The target is the DNA binding domain-containing protein of the methylated-DNA-[protein]-cysteine S-methyltransferase family from Acidobacteriota.

Target sequence: MSWDPVYRLVKQIPRGRVLTYGALARALRLQGGARSAGRAMAASPSGKGIPWHRVVGDRGRILIREPYASLQRKLLESEGVAVVGHQVDLAQHLWNPPHKSTRRKKKKSSRPS

Starting antibody Fv, with the heavy and light chains each numbered sequentially: VH: QVQLQESGPGLVKPSETLSLTCTVSGFSVSGALWHWVRQAPGKGLEWLGVIFGDVELFYNTPFTSRLTISVDTSKNQFSLKLSSVTAADTAVYYCARDNGRAFDHWGQGTLVTVSS VL: EIVLTQSPDFQSVTPKEKVTITCRASQSVDNLLHWYQQKPDQSPKLLIKHASTLASGIPSRFSGSGSGTDFTLTINSLEAEDAATYYCQQSYSPPFTFGQGTKLEIK

All structures and outcomes here are computed predictions, and none has been measured.

The first mutant swaps R to Y at heavy position 101 and F to K at light position 96. All told, it is predicted to bind much more weakly than the starting design, which remains our template, the best design so far. In the template, heavy R101 rests against target A42 and Y68, and light F96 against target P67. The mutant cannot be placed reliably on the target, and either swap could be responsible.

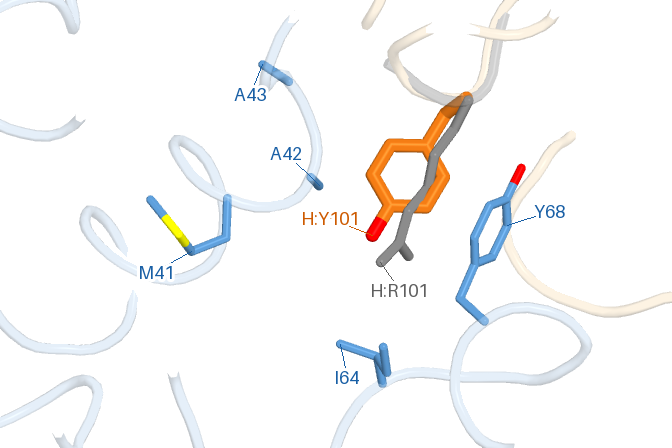
R to Y at heavy position 101, overlaid on the template's pose near target A42 and Y68, with the old side chain gray, the new one orange and target residues blue. Here and below, any dashes link polar atoms that lie close in one sampled model; only those that persist from model to model count as bonds in the text.

For predicted binding, F to V at heavy position 58 with G to Y at heavy position 100 is highly detrimental. Heavy F58 lies across target E66, P67 and S70, while heavy G100 just grazes target A42, A43 and S44. No dependable pose emerges, but valine may cover too little surface, or tyrosine may crowd a spot that held no side chain.

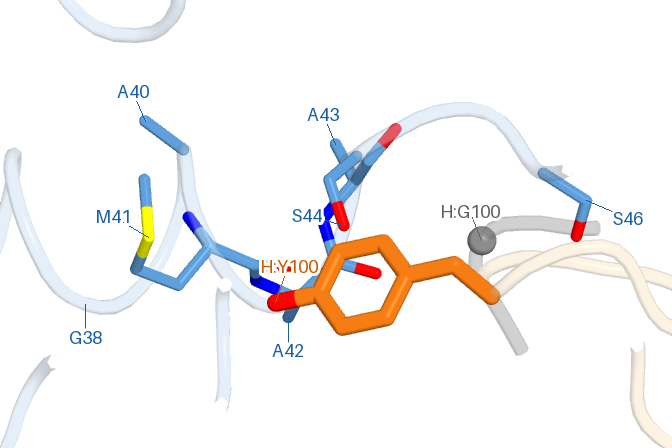
G to Y at heavy position 100, overlaid on the template's pose near target A42, A43 and S44.

With F to Y at heavy position 52 and G to A at heavy position 100, the modelled interaction is essentially unaffected, so the template stays. Heavy Y52 meets target L71 as the phenylalanine did, and heavy A100 settles against target A43. There seems to be room for a methyl group here.

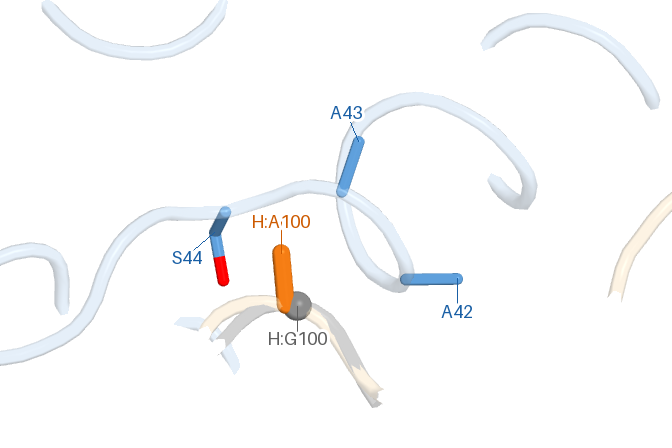
G to A at heavy position 100, beside target A42, A43 and S44.

If we swap G to R at heavy position 100 and P to H at light position 94, binding is expected to be far poorer. Light P94 sits against target E66 in the template, and the mutant has no trustworthy pose to compare. Arginine may be too long for the space that accepted alanine, though the histidine could also contribute.

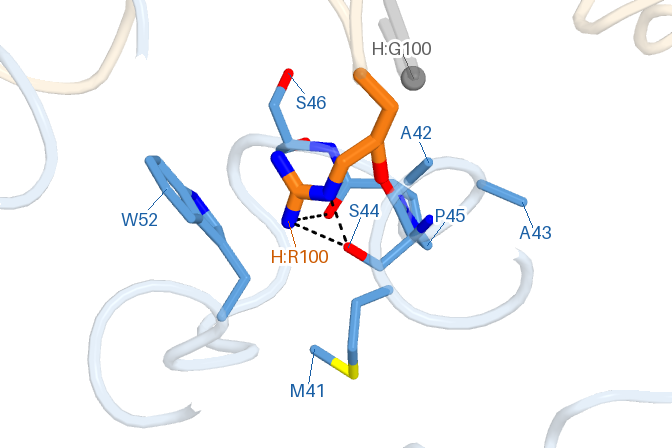
G to R at heavy position 100, with target A42, A43, S44 and W52.

Swapping V to I at heavy position 55 and E to G at heavy position 56 makes for a much better predicted binder, and this becomes the template. Heavy I55 keeps the valine's contact with target K74. Heavy G56 gives up a backbone hydrogen bond to that lysine and has no lasting contact of its own, while light N31 now reaches target R39. Glycine's flexibility may let the antibody seat itself better, but this pair alone cannot separate the two swaps.

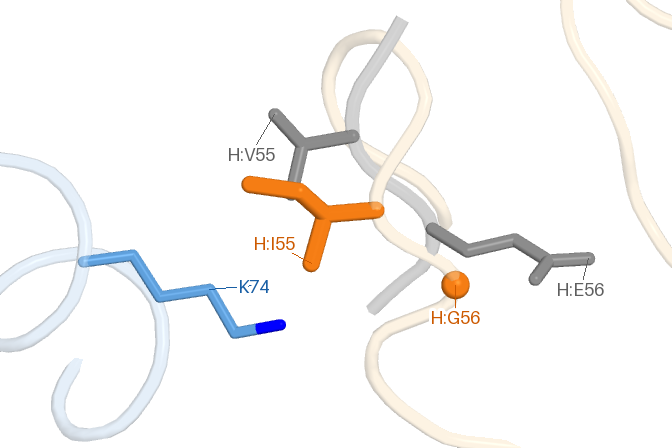
V to I at heavy position 55 and E to G at heavy position 56, beside target K74.

Next come L to V at heavy position 57 and N to L at heavy position 99. Overall, this mutant is computed to bind far more weakly. Heavy L57 has no consistent contact in the current template, whereas heavy N99 hydrogen bonds to the backbone of target S46. A leucine side chain cannot make that bond, a plausible explanation that stays tentative with two swaps and no reliable pose.

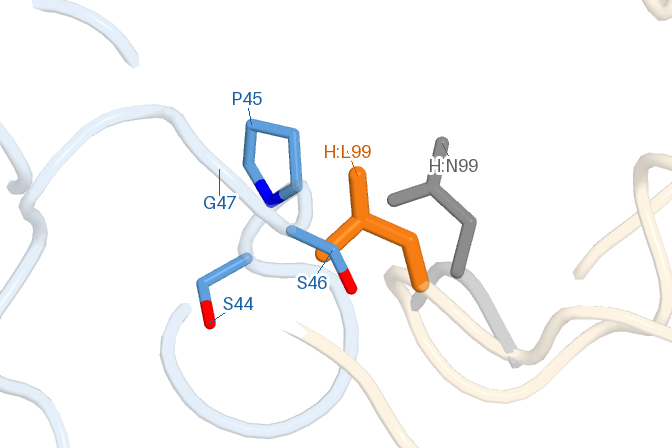
N to L at heavy position 99, overlaid on the template's pose near target P45 and S46.

Taken alone, G to E at heavy position 56 is strongly detrimental to predicted binding. The backbone hydrogen bond to target K74 returns, as does the contact between heavy L57 and target L71. However, heavy D98 stops packing against target Y68, and light D30 loses its salt bridges to target R35 and R39. Since heavy I55 is still present, this isolates the value of the glycine. Glutamate's local gains seem to cost better contacts elsewhere.

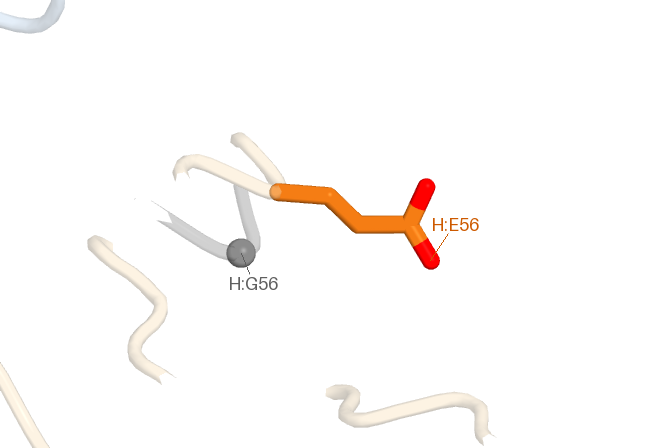
G to E at heavy position 56, with no target residue near enough to draw.

With F to Y at both heavy positions 52 and 58, the predicted interaction benefits, and both tyrosines join the template. Heavy Y52 stays on target L71, but heavy Y58 only brushes target P67, where phenylalanine pressed against both E66 and P67. Light F96 gains contact with target Y68, and light Y92 trades its hydrogen bond to target R65 for one involving backbone. These small shifts do not clearly explain the gain, and neither swap can claim it alone.

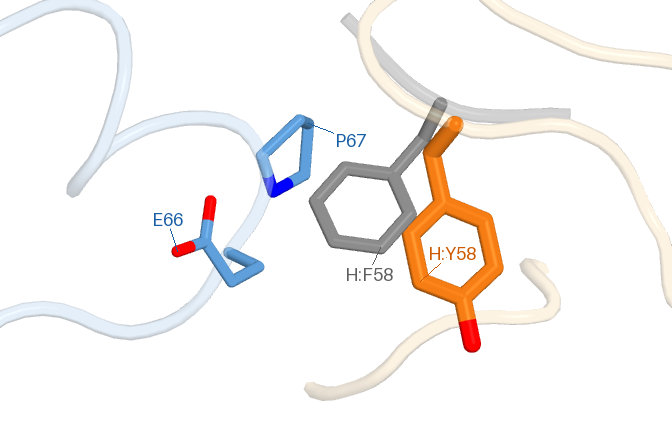
F to Y at heavy position 58, beside target E66 and P67.

If R to K is made at heavy position 101, binding is predicted to be much poorer. Arginine lies against target A42 and Y68, and the lysine mutant finds no convincing pose. Positive charge is evidently not enough. The site may need arginine's broad, flat guanidinium group, which often pairs well with aromatic rings.

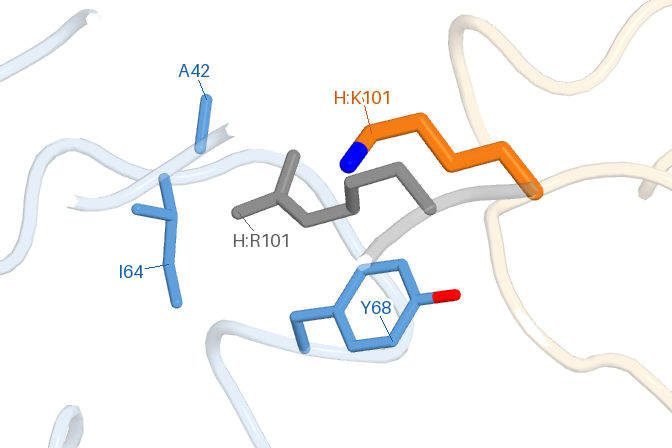
R to K at heavy position 101, with target A42, I64 and Y68.

Against the target, L to K at heavy position 33 makes for a far worse binder in the model. Lysine still touches target Y68 and L71. Light H50 loses target A42, while new contacts appear, including heavy Y52 with target L75 and light P94 with target P67. Those additions probably cannot repay the cost of tucking a charge against a hydrophobic patch.

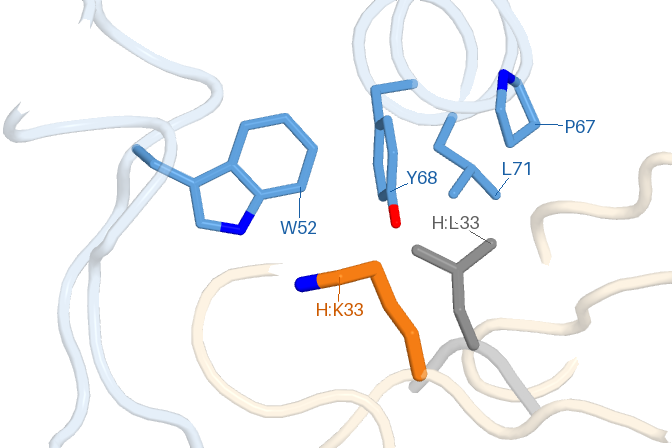
L to K at heavy position 33, with target P67, Y68 and L71.

All told, the mutant with P to A at light position 94 is predicted to bind much more strongly, and it becomes the template. Alanine keeps the contact with target E66 and adds a hydrogen bond between their backbones. Proline has no amide hydrogen to donate, so freeing that backbone nitrogen is a likely reason. Nearby, light S93 meets target R65, and light Y92 returns to its earlier hydrogen bond with that arginine. Light S67, in the framework, gains a hydrogen bond to target R39, although light H50 loses target A42.

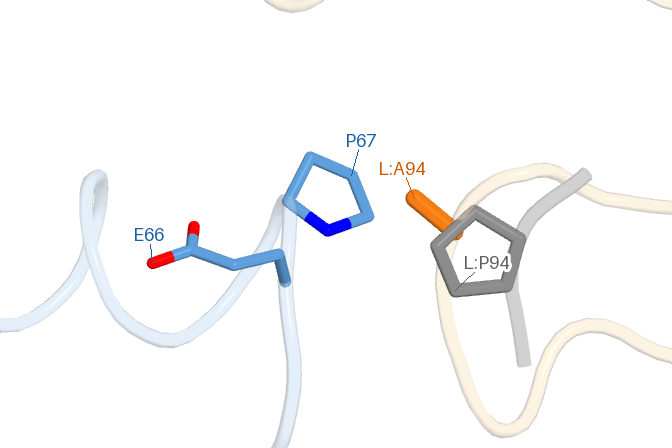
P to A at light position 94, beside target E66 and P67.

For binding, G to I at heavy position 100 with F to R at light position 96 is expected to be severely detrimental. In this template, heavy G100 shares a backbone hydrogen bond with target S44, and light F96 covers target P67 and Y68. The mutant's placement is uncertain. A branched side chain could push the backbones apart, and arginine could be a poor substitute for the nonpolar ring.

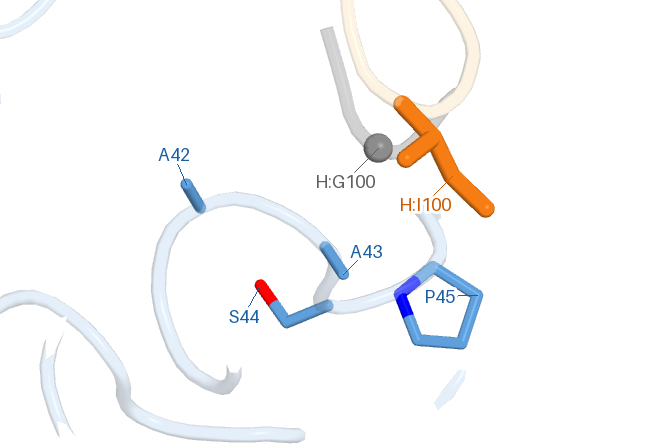
G to I at heavy position 100, with target A42, A43, S44 and P45.

After Y to L at heavy position 52 and Y to Q at light position 92, the computed interaction is about the same, and neither swap is kept. Heavy L52 touches target P67 as well as L71. Light Q92 still leans on target R65 but lacks the hydrogen bond, while heavy G31 gains a backbone bond with target G47. Neither ring appears essential, though gains and losses may be cancelling.

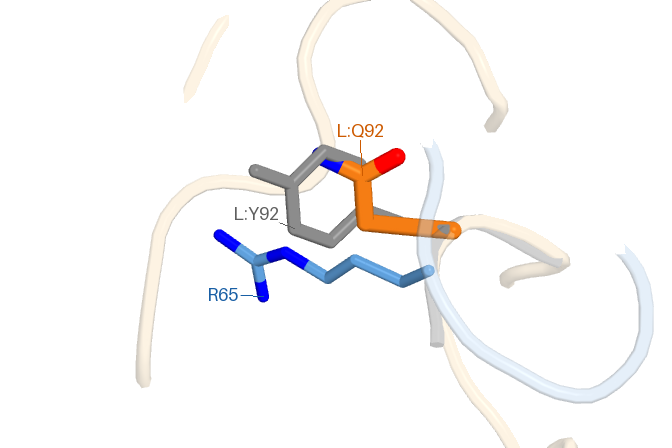
Y to Q at light position 92, beside target R65.

If we combine R to V at heavy position 101 with L to I at light position 32, predicted binding is far poorer. Light L32 only skims target A42, whereas heavy R101 is seated against target A42 and Y68. There is no dependable pose, but the earlier lysine mutant makes the missing arginine the likelier cause.

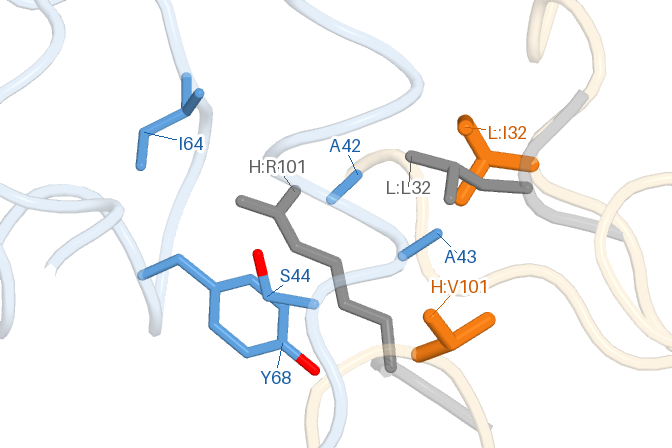
R to V at heavy position 101 and L to I at light position 32, overlaid on the template's pose near target A42 and Y68.

Swapping N to F at heavy position 99 and A to R at light position 94 makes for a much worse predicted binder. Both original residues hydrogen bond to the target backbone, heavy N99 at S46 and light A94 at E66. Phenylalanine lacks asparagine's polar group, and arginine may be too bulky, but without a settled pose the two effects remain guesses.

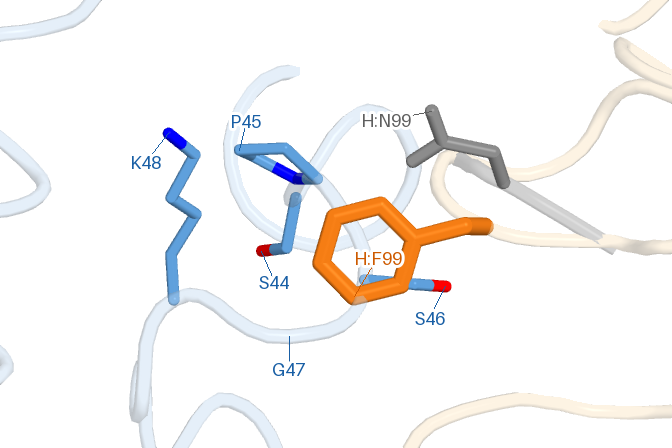
N to F at heavy position 99, overlaid on the template's pose near target P45, S46 and G47.

The best design overall carries heavy Y52, I55, G56 and Y58 together with light A94, and is predicted to bind far better than the start.

Its sequence: VH: QVQLQESGPGLVKPSETLSLTCTVSGFSVSGALWHWVRQAPGKGLEWLGVIYGDIGLYYNTPFTSRLTISVDTSKNQFSLKLSSVTAADTAVYYCARDNGRAFDHWGQGTLVTVSS VL: EIVLTQSPDFQSVTPKEKVTITCRASQSVDNLLHWYQQKPDQSPKLLIKHASTLASGIPSRFSGSGSGTDFTLTINSLEAEDAATYYCQQSYSAPFTFGQGTKLEIK

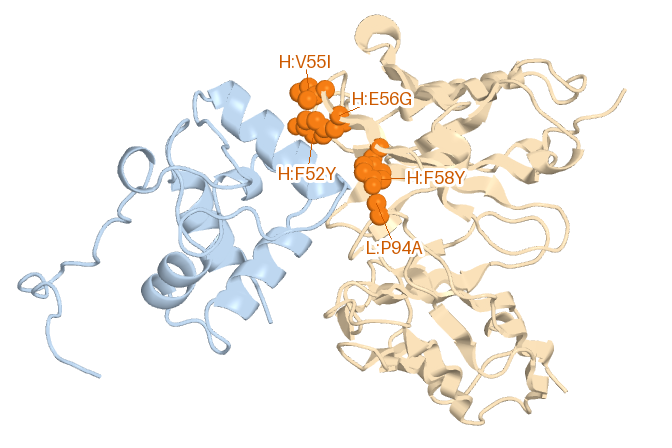
The whole final complex, with the target pale blue, the binder pale orange and side chains that differ from the start as orange spheres.

The predictions favor a binder that covers target P67, Y68 and L71 with hydrophobic or aromatic side chains, here heavy L33, V50, Y52 and Y58 and light F96. Heavy position 52 appears to accept either a ring or leucine. Against target A42 and Y68, they favor arginine at heavy 101. Along the target's S44 to S46 loop, they favor the hydrogen bonding of heavy D98 and N99, followed by glycine or alanine at heavy 100. On the light chain, acidic D30 complements target R35 and R39.

Backbone properties also count in these predictions, which prefer glycine over glutamate at heavy 56, and alanine over proline at light 94, where the backbone can bond to target E66. They argue against lysine at heavy 33 and against replacing heavy R101, even with the same charge. Less certainly, since these swaps came in pairs, they disfavor bulk at heavy 100 or light 94, nonpolar residues at heavy 99, a small side chain at heavy 58 and positive charge at light 96.